# Reading a nanobody interface with a YsxB-like protein

This site on a YsxB-like protein poses a mixed chemical problem. Nonpolar side chains lie among acidic and basic ones on a helix and neighbouring strands, so a binder must cover an oily surface while accommodating the charges around it.

Target sequence: MIDITVRKDRLTVSGHAGYAASGEDIICAAVTALSITLFKSLTDLTEDKIEYDVQPGWVDVKYRDLSEKAKALVDSFFIGICLVADEFPGYIRIL

Starting nanobody (VHH): DVQLQASGGGSVQAGGSLRLSCVASQNLDDDIIMGWYRQVPGSQRERVALIRSTVPVYAGSVEGRFTISRDNAKNSIYLQMNNLKPEDSAVYYCRADADREYWGQGTQVTVSS

Predicted starting complex, target first:
């Protein structure tokens, strides 16, 4: 199970889908791609200050007073996570 | 602390419509995810519809039939439920994700065939 939070000042991704073996888990791959794209986009496309921590099975992004561009990037991440969650019921929780 | 009050539940025949309302006790930033979950006895709560700013996302089982909307001036979200089915019967809970998650009391929806 992957647990996702999107709060006012913080975004977290934790856990593993358990859909398939490591290296073959398409749900984990999709969530990782969305998470990495969010971090690179925030860093490369905005001037927002982002605190970012990545551990195995854990992503933690802290931010404050996001610019409009950064808000759109977080919205894009939220849309992507919900689409994956709907395609694979029971593997992703949005908390 | 944020308090959420859900209302608008009731009994309706299959194919009917209901509109749920959820009022927050204070003004919430539109960057806050708000939405609706539902629960039948003996099951976990399941996501129905979420909205962040003006961007809605729906569970596949309700897409095309339910519409979530937000009125920031009234600190409210709404769920318009059309073409209701017996399997939509549940307690519907409003949720807001501010500094932590907040839940409303729930409102019962009963759809008879």
């Amino acid at each position: 199970m992957i647990d996702i939070t999107v709060r006012k000042d913080r975004l977290t991704v934790s856990g593993h889908a358990g859909y398939a073996a490591s290296g073959e888990d398409i749900i984990c791959a999709a969530v990782t791609a969305l998470s990495i794209t969010l971090f690179k986009s925030l860093t490369d496309l905005t001037e927002d200050k982002i605190e970012y921590d990545v551990q195995p099975g854990w992503v933690d992004v802290k931010y404050r007073d996001l610019s409009e561009k950064a808000k759109a990037l977080v919205d894009s991440f939220f849309i992507g996570i919900c689409l994956v969650a709907d395609e694979f019921p029971g593997y992703i929780r949005i908390l | 602390d944020v308090q959420l009050q859900a209302s608008g539940g009731g009994s309706v025949q299959a194919g009917g419509s209901l509109r749920l309302s959820c009022v927050a006790s204070q003004n919430l930033d539109d960057d806050i995810i708000m939405g609706w979950y539902r629960q039948v006895p003996g099951s976990q709560r399941e996501r129905v519809a979420l909205i962040r700013s003006t961007v809605p996302v729906y569970a596949g089982s309700v897409e095309g039939r339910f519409t979530i909307s937000r009125d920031n001036a009234k600190n409210s979200i709404y769920l318009q439920m059309n073409n209701l089915k017996p399997e939509d019967s549940a307690v519907y809970y409003c949720r807001a994700d501010a500094d932590r998650e907040y839940w409303g009391q729930g409102t019962q929806v009963t759809v008879s065939s």

Every structure and outcome here comes from prediction, and none has been measured. Numbering runs sequentially along each chain and follows no antibody scheme. Residues belong to the binder unless marked as the target's. Each variant is built on and compared with the working design, the best so far.

## The binding loops and the target strands

Q: I33 in CDR1 rests against target V6 and F78. In CDR3, A98 grazes target R7 and K8, and E101 grazes target R7. What do I33M, A98D and E101P do?

A: They are predicted to be beneficial and enter the working design. M33 keeps the same partners, D98 stays peripheral, and P101 settles against target R7. The G60 backbone gains a hydrogen bond to target D86, though contacts with target I94 are lost. Better packing may contribute, but no edit can be credited alone.

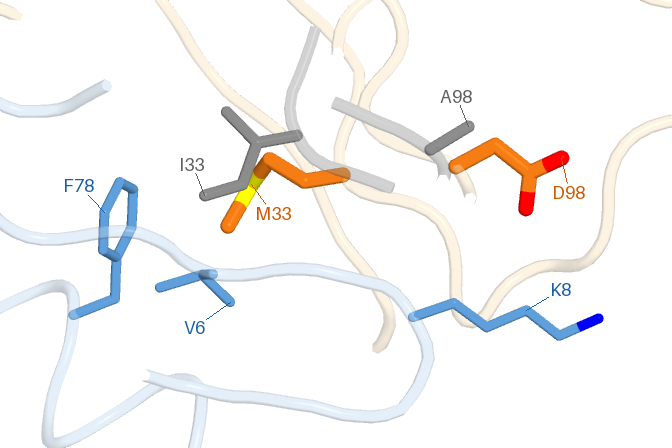
I33M and A98D beside target V6, K8 and F78, with old side chains gray, new ones orange and target residues blue. Here and below, any dashes link polar atoms that lie close in one sampled model; the text goes by what most predictions agree on, which may be fewer bonds.

Q: T54 in CDR2 hydrogen-bonds to target D75, while D98 skims target R7 and K8. How do T54D and D98Y fare?

A: They are predicted to be neutral and are not kept. D54 has no stable contact, while Y98 forms a backbone-to-backbone hydrogen bond with target K8. Loss and gain may cancel.

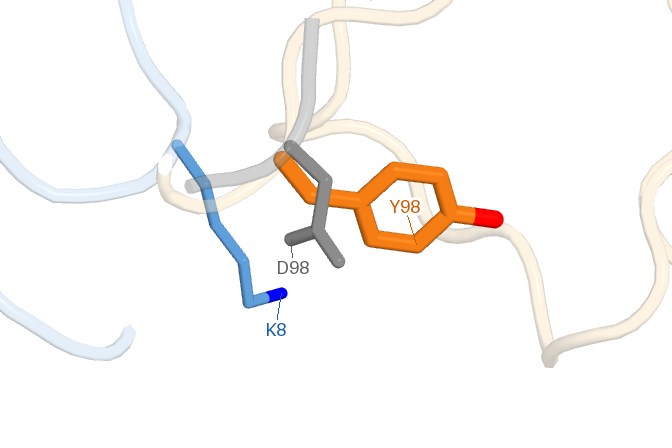
D98Y beside target K8.

Q: What if T54S shortens that partner of target D75, while D99S replaces a CDR3 residue brushing target R7?

A: The variant is level by the score, so the working design stands. S54 lets go of target D75 and S99 remains marginal, suggesting that threonine's hydrogen bonds are dispensable.

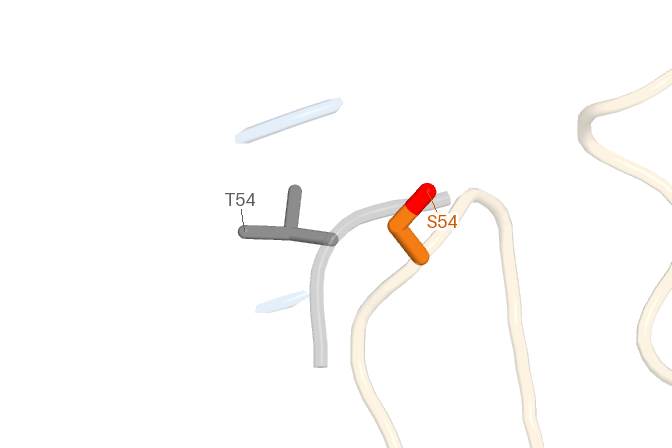
T54S, with the old binder laid onto the new pose and no target residue near enough to draw.

Q: S53 in CDR2 touches target K71. R95 in CDR3 hydrogen-bonds to the backbone of target L95, close to the like charge of target R7. What follows from S53A and R95L?

A: The variant is expected to be a weaker binder and is dropped. It has no reliable pose to inspect. Leucine's side chain cannot donate arginine's hydrogen bond, a plausible cause, although S53A may contribute.

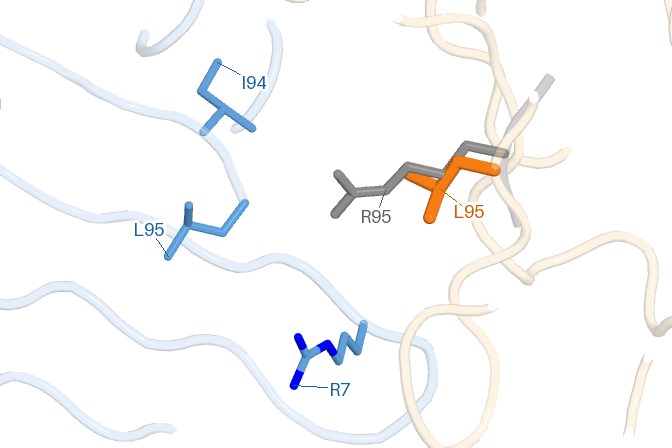
R95L beside target R7, I94 and L95.

Q: L50 in CDR2 lies against target F78. What happens when L50D accompanies R95W, at the contact with target L95?

A: The pair is predicted to be strongly deleterious and is discarded, with no dependable pose. Aspartate would put a charge beside a nonpolar ring, and tryptophan may not reproduce arginine's reach to the backbone.

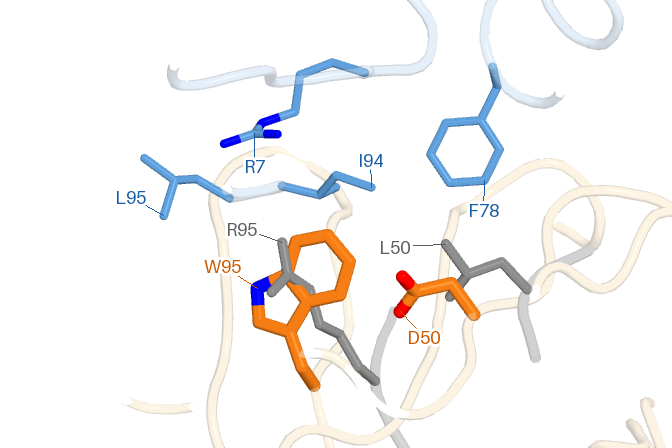
R95W and L50D with target R7, F78, I94 and L95.

## CDR1, CDR2 and the target helix

Q: In CDR1, D29 and D31 form salt bridges with target K8 and K71, respectively. What is the effect of D29A and D31N?

A: The predicted effect is neutral, and neither is retained. A29 only skims target K8, while N31 bonds to that residue's backbone and touches target K71. D30 takes up a salt bridge with target K71, perhaps compensating.

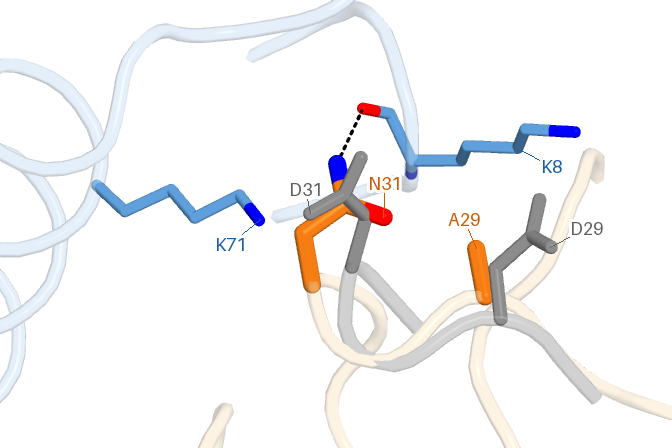
D31N and D29A with target K8 and K71.

Q: V57 in CDR2 nestles against target F78, I79 and C82, and R100 in CDR3 grazes target R7. How do V57W and R100D compare?

A: They are about even by the score and are set aside. Of those helix partners, W57 keeps only target C82, and D100 has no lasting contact. The large ring apparently adds no useful fit.

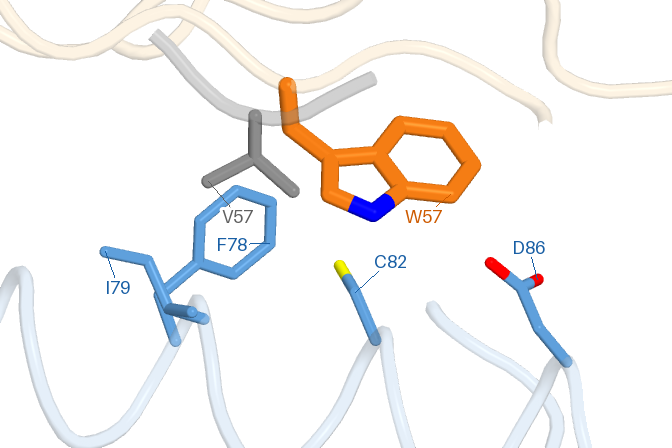
V57W with target F78, I79, C82 and D86.

Q: D31 pairs with target K71, and L50 touches target F78. What comes of D31E and L50I?

A: Binding is expected to be similar, leaving the working design unchanged. I50 still meets target F78. E31 touches target K71 and bonds to the backbone of target L66, but losing the salt bridge and approaching acidic target D9 may offset this.

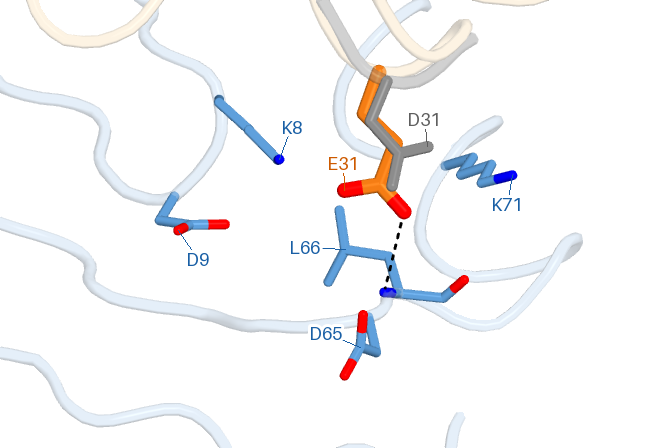
D31E with target K8, D9, D65, L66 and K71.

Q: S53 touches target K71, and T54 hydrogen-bonds to target D75. What do S53Y and T54K bring?

A: This variant is superior by the score and becomes the working design. Y53 spreads across target L66, K71, V74 and D75. K54 forms a salt bridge with target E68 and touches target A72, and both new residues bond to target D75 through their backbones. R52 also gains hydrogen bonds. The ring's broad coverage is a likely contributor, though its effect is not isolated.

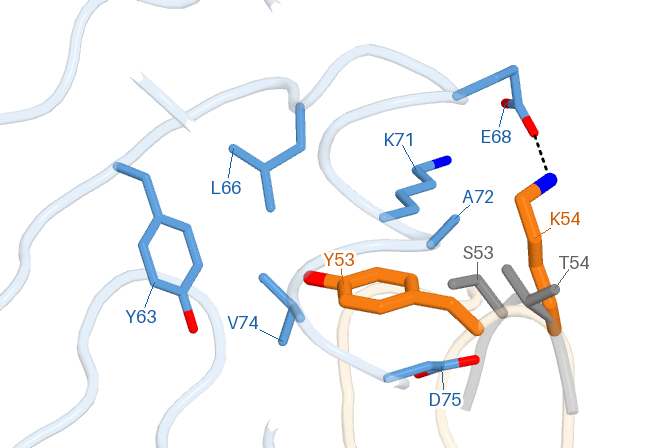
S53Y and T54K with target L66, E68, K71, A72, V74 and D75.

Q: R52 in CDR2 now hydrogen-bonds to target Y63 and the backbone of target R7 and K8, while K54 pairs with target E68. How do R52P and K54D fare?

A: The result is expected to be a stronger binder, and both edits are carried forward. P52 sits against target F78. D54 keeps the backbone bond to target D75, despite lying near the negative charges of target E68 and D75. Proline's packing and rigidity may outweigh the lost polar contacts.

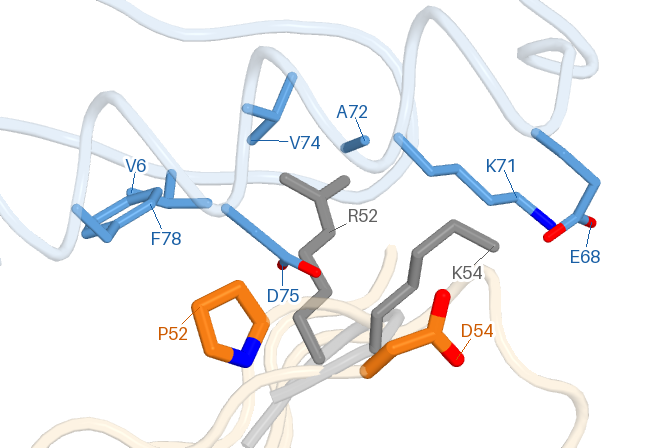
R52P and K54D with target V6, E68, D75 and F78.

## CDR3 and the strand edge

Q: I32 in CDR1 has no stable contact, and R100 brushes target R7. D97 in CDR3 touches target V6, forms a salt bridge with target R7 and shares a backbone hydrogen bond with target K8. What about I32V, D97N and R100D?

A: Together they are predicted to be neutral and are not adopted. N97 keeps everything but the salt bridge, while V32 and D100 make only glancing contact. Y37 in the framework regains a bond to the backbone of target I94, which may compensate.

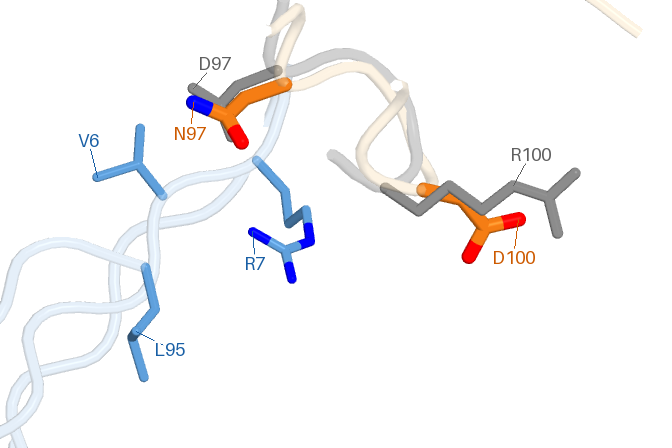
D97N and R100D with target V6, R7 and L95.

Q: R95 lies against target L95 and bonds to its backbone, while R100 skims target R7. What do R95T and R100T do?

A: The variant is far inferior by the score and is dropped. Neither threonine holds a contact, and D97 loses its salt bridge to target R7. Since variants carrying R100D are tolerated, the likelier cause is that T95 cannot reach the strand.

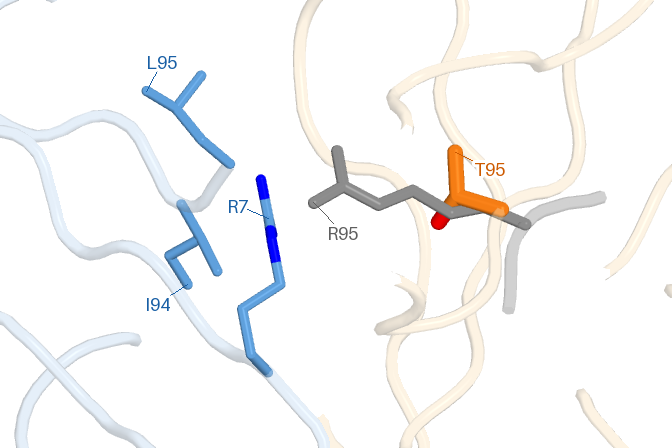
R95T beside target R7, I94 and L95.

## CDR2 along the helix face

Q: In CDR2, V55 touches target D75 and bonds to it through the backbone, while A59 grazes target D86. What results from V55L and A59H?

A: They are predicted to be deleterious and are not kept. L55 retains those contacts and adds target I79, while H59 presses against target D86. These contacts do not explain the decline.

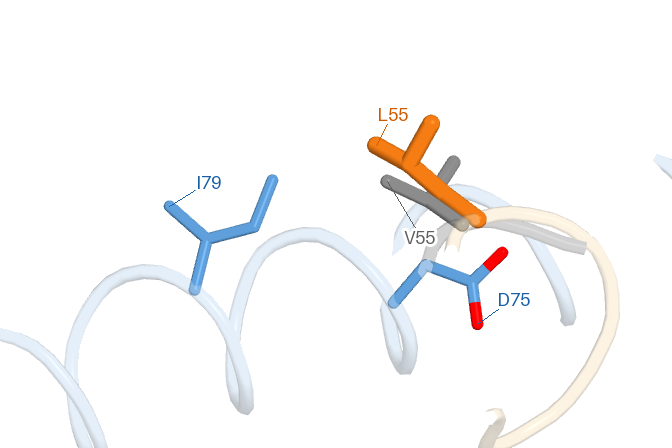
V55L with target D75 and I79.

Q: Y58 and A59 in CDR2 lightly touch target D86, and R95 holds the backbone of target L95. How do Y58H, A59Y and R95I fare?

A: A much weaker binder is expected, so the working design stays. No trustworthy pose emerges. Every variant lacking R95 has declined, which implicates its loss, although each carries other edits too.

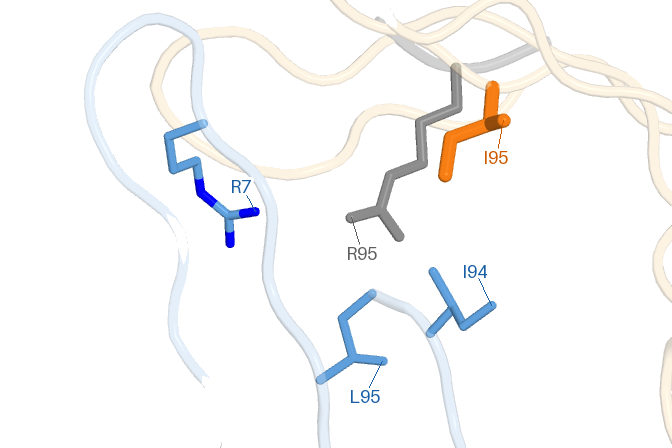
R95I beside target R7, I94 and L95.

Q: L50 now only grazes target F78 and I94, Y53 covers target L66, K71, V74 and D75, and Y58 skims target D86. What follows from L50R, Y53N and Y58F?

A: The set is predicted to be strongly deleterious and is rejected. The binder cannot be placed with confidence. Losing the ring at 53, adding charge at 50 near a nonpolar patch, or both could be responsible.

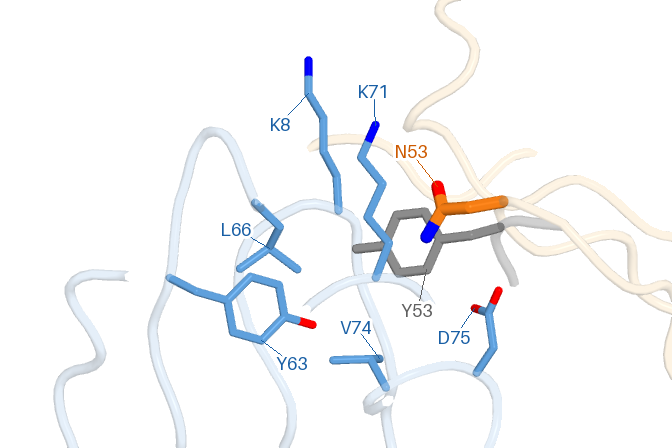
Y53N with target L66, K71, V74 and D75.

Q: V57 now rests on target I79 and C82, while Y58 brushes target D86. What is the effect of V57I and Y58S?

A: The pair is predicted to be beneficial and joins the working design. I57 reaches target F78 as well as I79 and C82, V55 gains contact with target I79, and S58 stays peripheral. Isoleucine may fill space that the bulkier tryptophan fits poorly, though Y58S could also help.

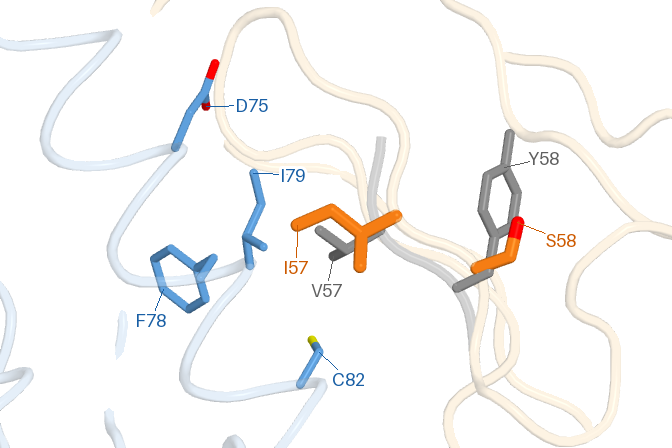
V57I and Y58S with target D75, F78, I79 and C82.

## The whole interface

The best design carries I33M, R52P, S53Y, T54D, V57I, Y58S, A98D and E101P. It is far superior to the start by the score, and its interface is predicted with confidence.

Final sequence: DVQLQASGGGSVQAGGSLRLSCVASQNLDDDIMMGWYRQVPGSQRERVALIPYDVPISAGSVEGRFTISRDNAKNSIYLQMNNLKPEDSAVYYCRADDDRPYWGQGTQVTVSS

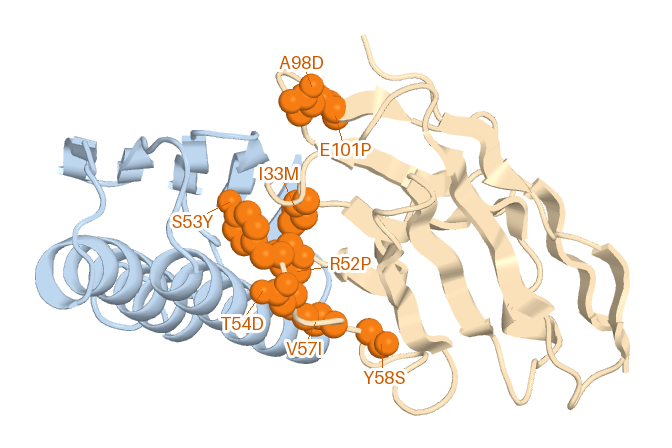
The final complex, with the target pale blue, the binder pale orange and side chains that differ from the start as orange spheres.

The predictions favor nonpolar coverage around target F78, supplied by methionine at 33, proline at 52 and isoleucine at 57. They also favor tyrosine at 53 across target L66, K71 and V74, valine at 55, and backbone hydrogen bonds from positions 53 to 55 to target D75. At the strand edge they prefer arginine at 95, reaching the backbone of target L95. Salt bridges from 29, 31 and 97 appear negotiable, as does the side chain at 54.

Because the edits come in groups, the cautions are inferences: avoid replacing R95, shrinking Y53, placing a charge at 50, or enlarging 55 and 59 together.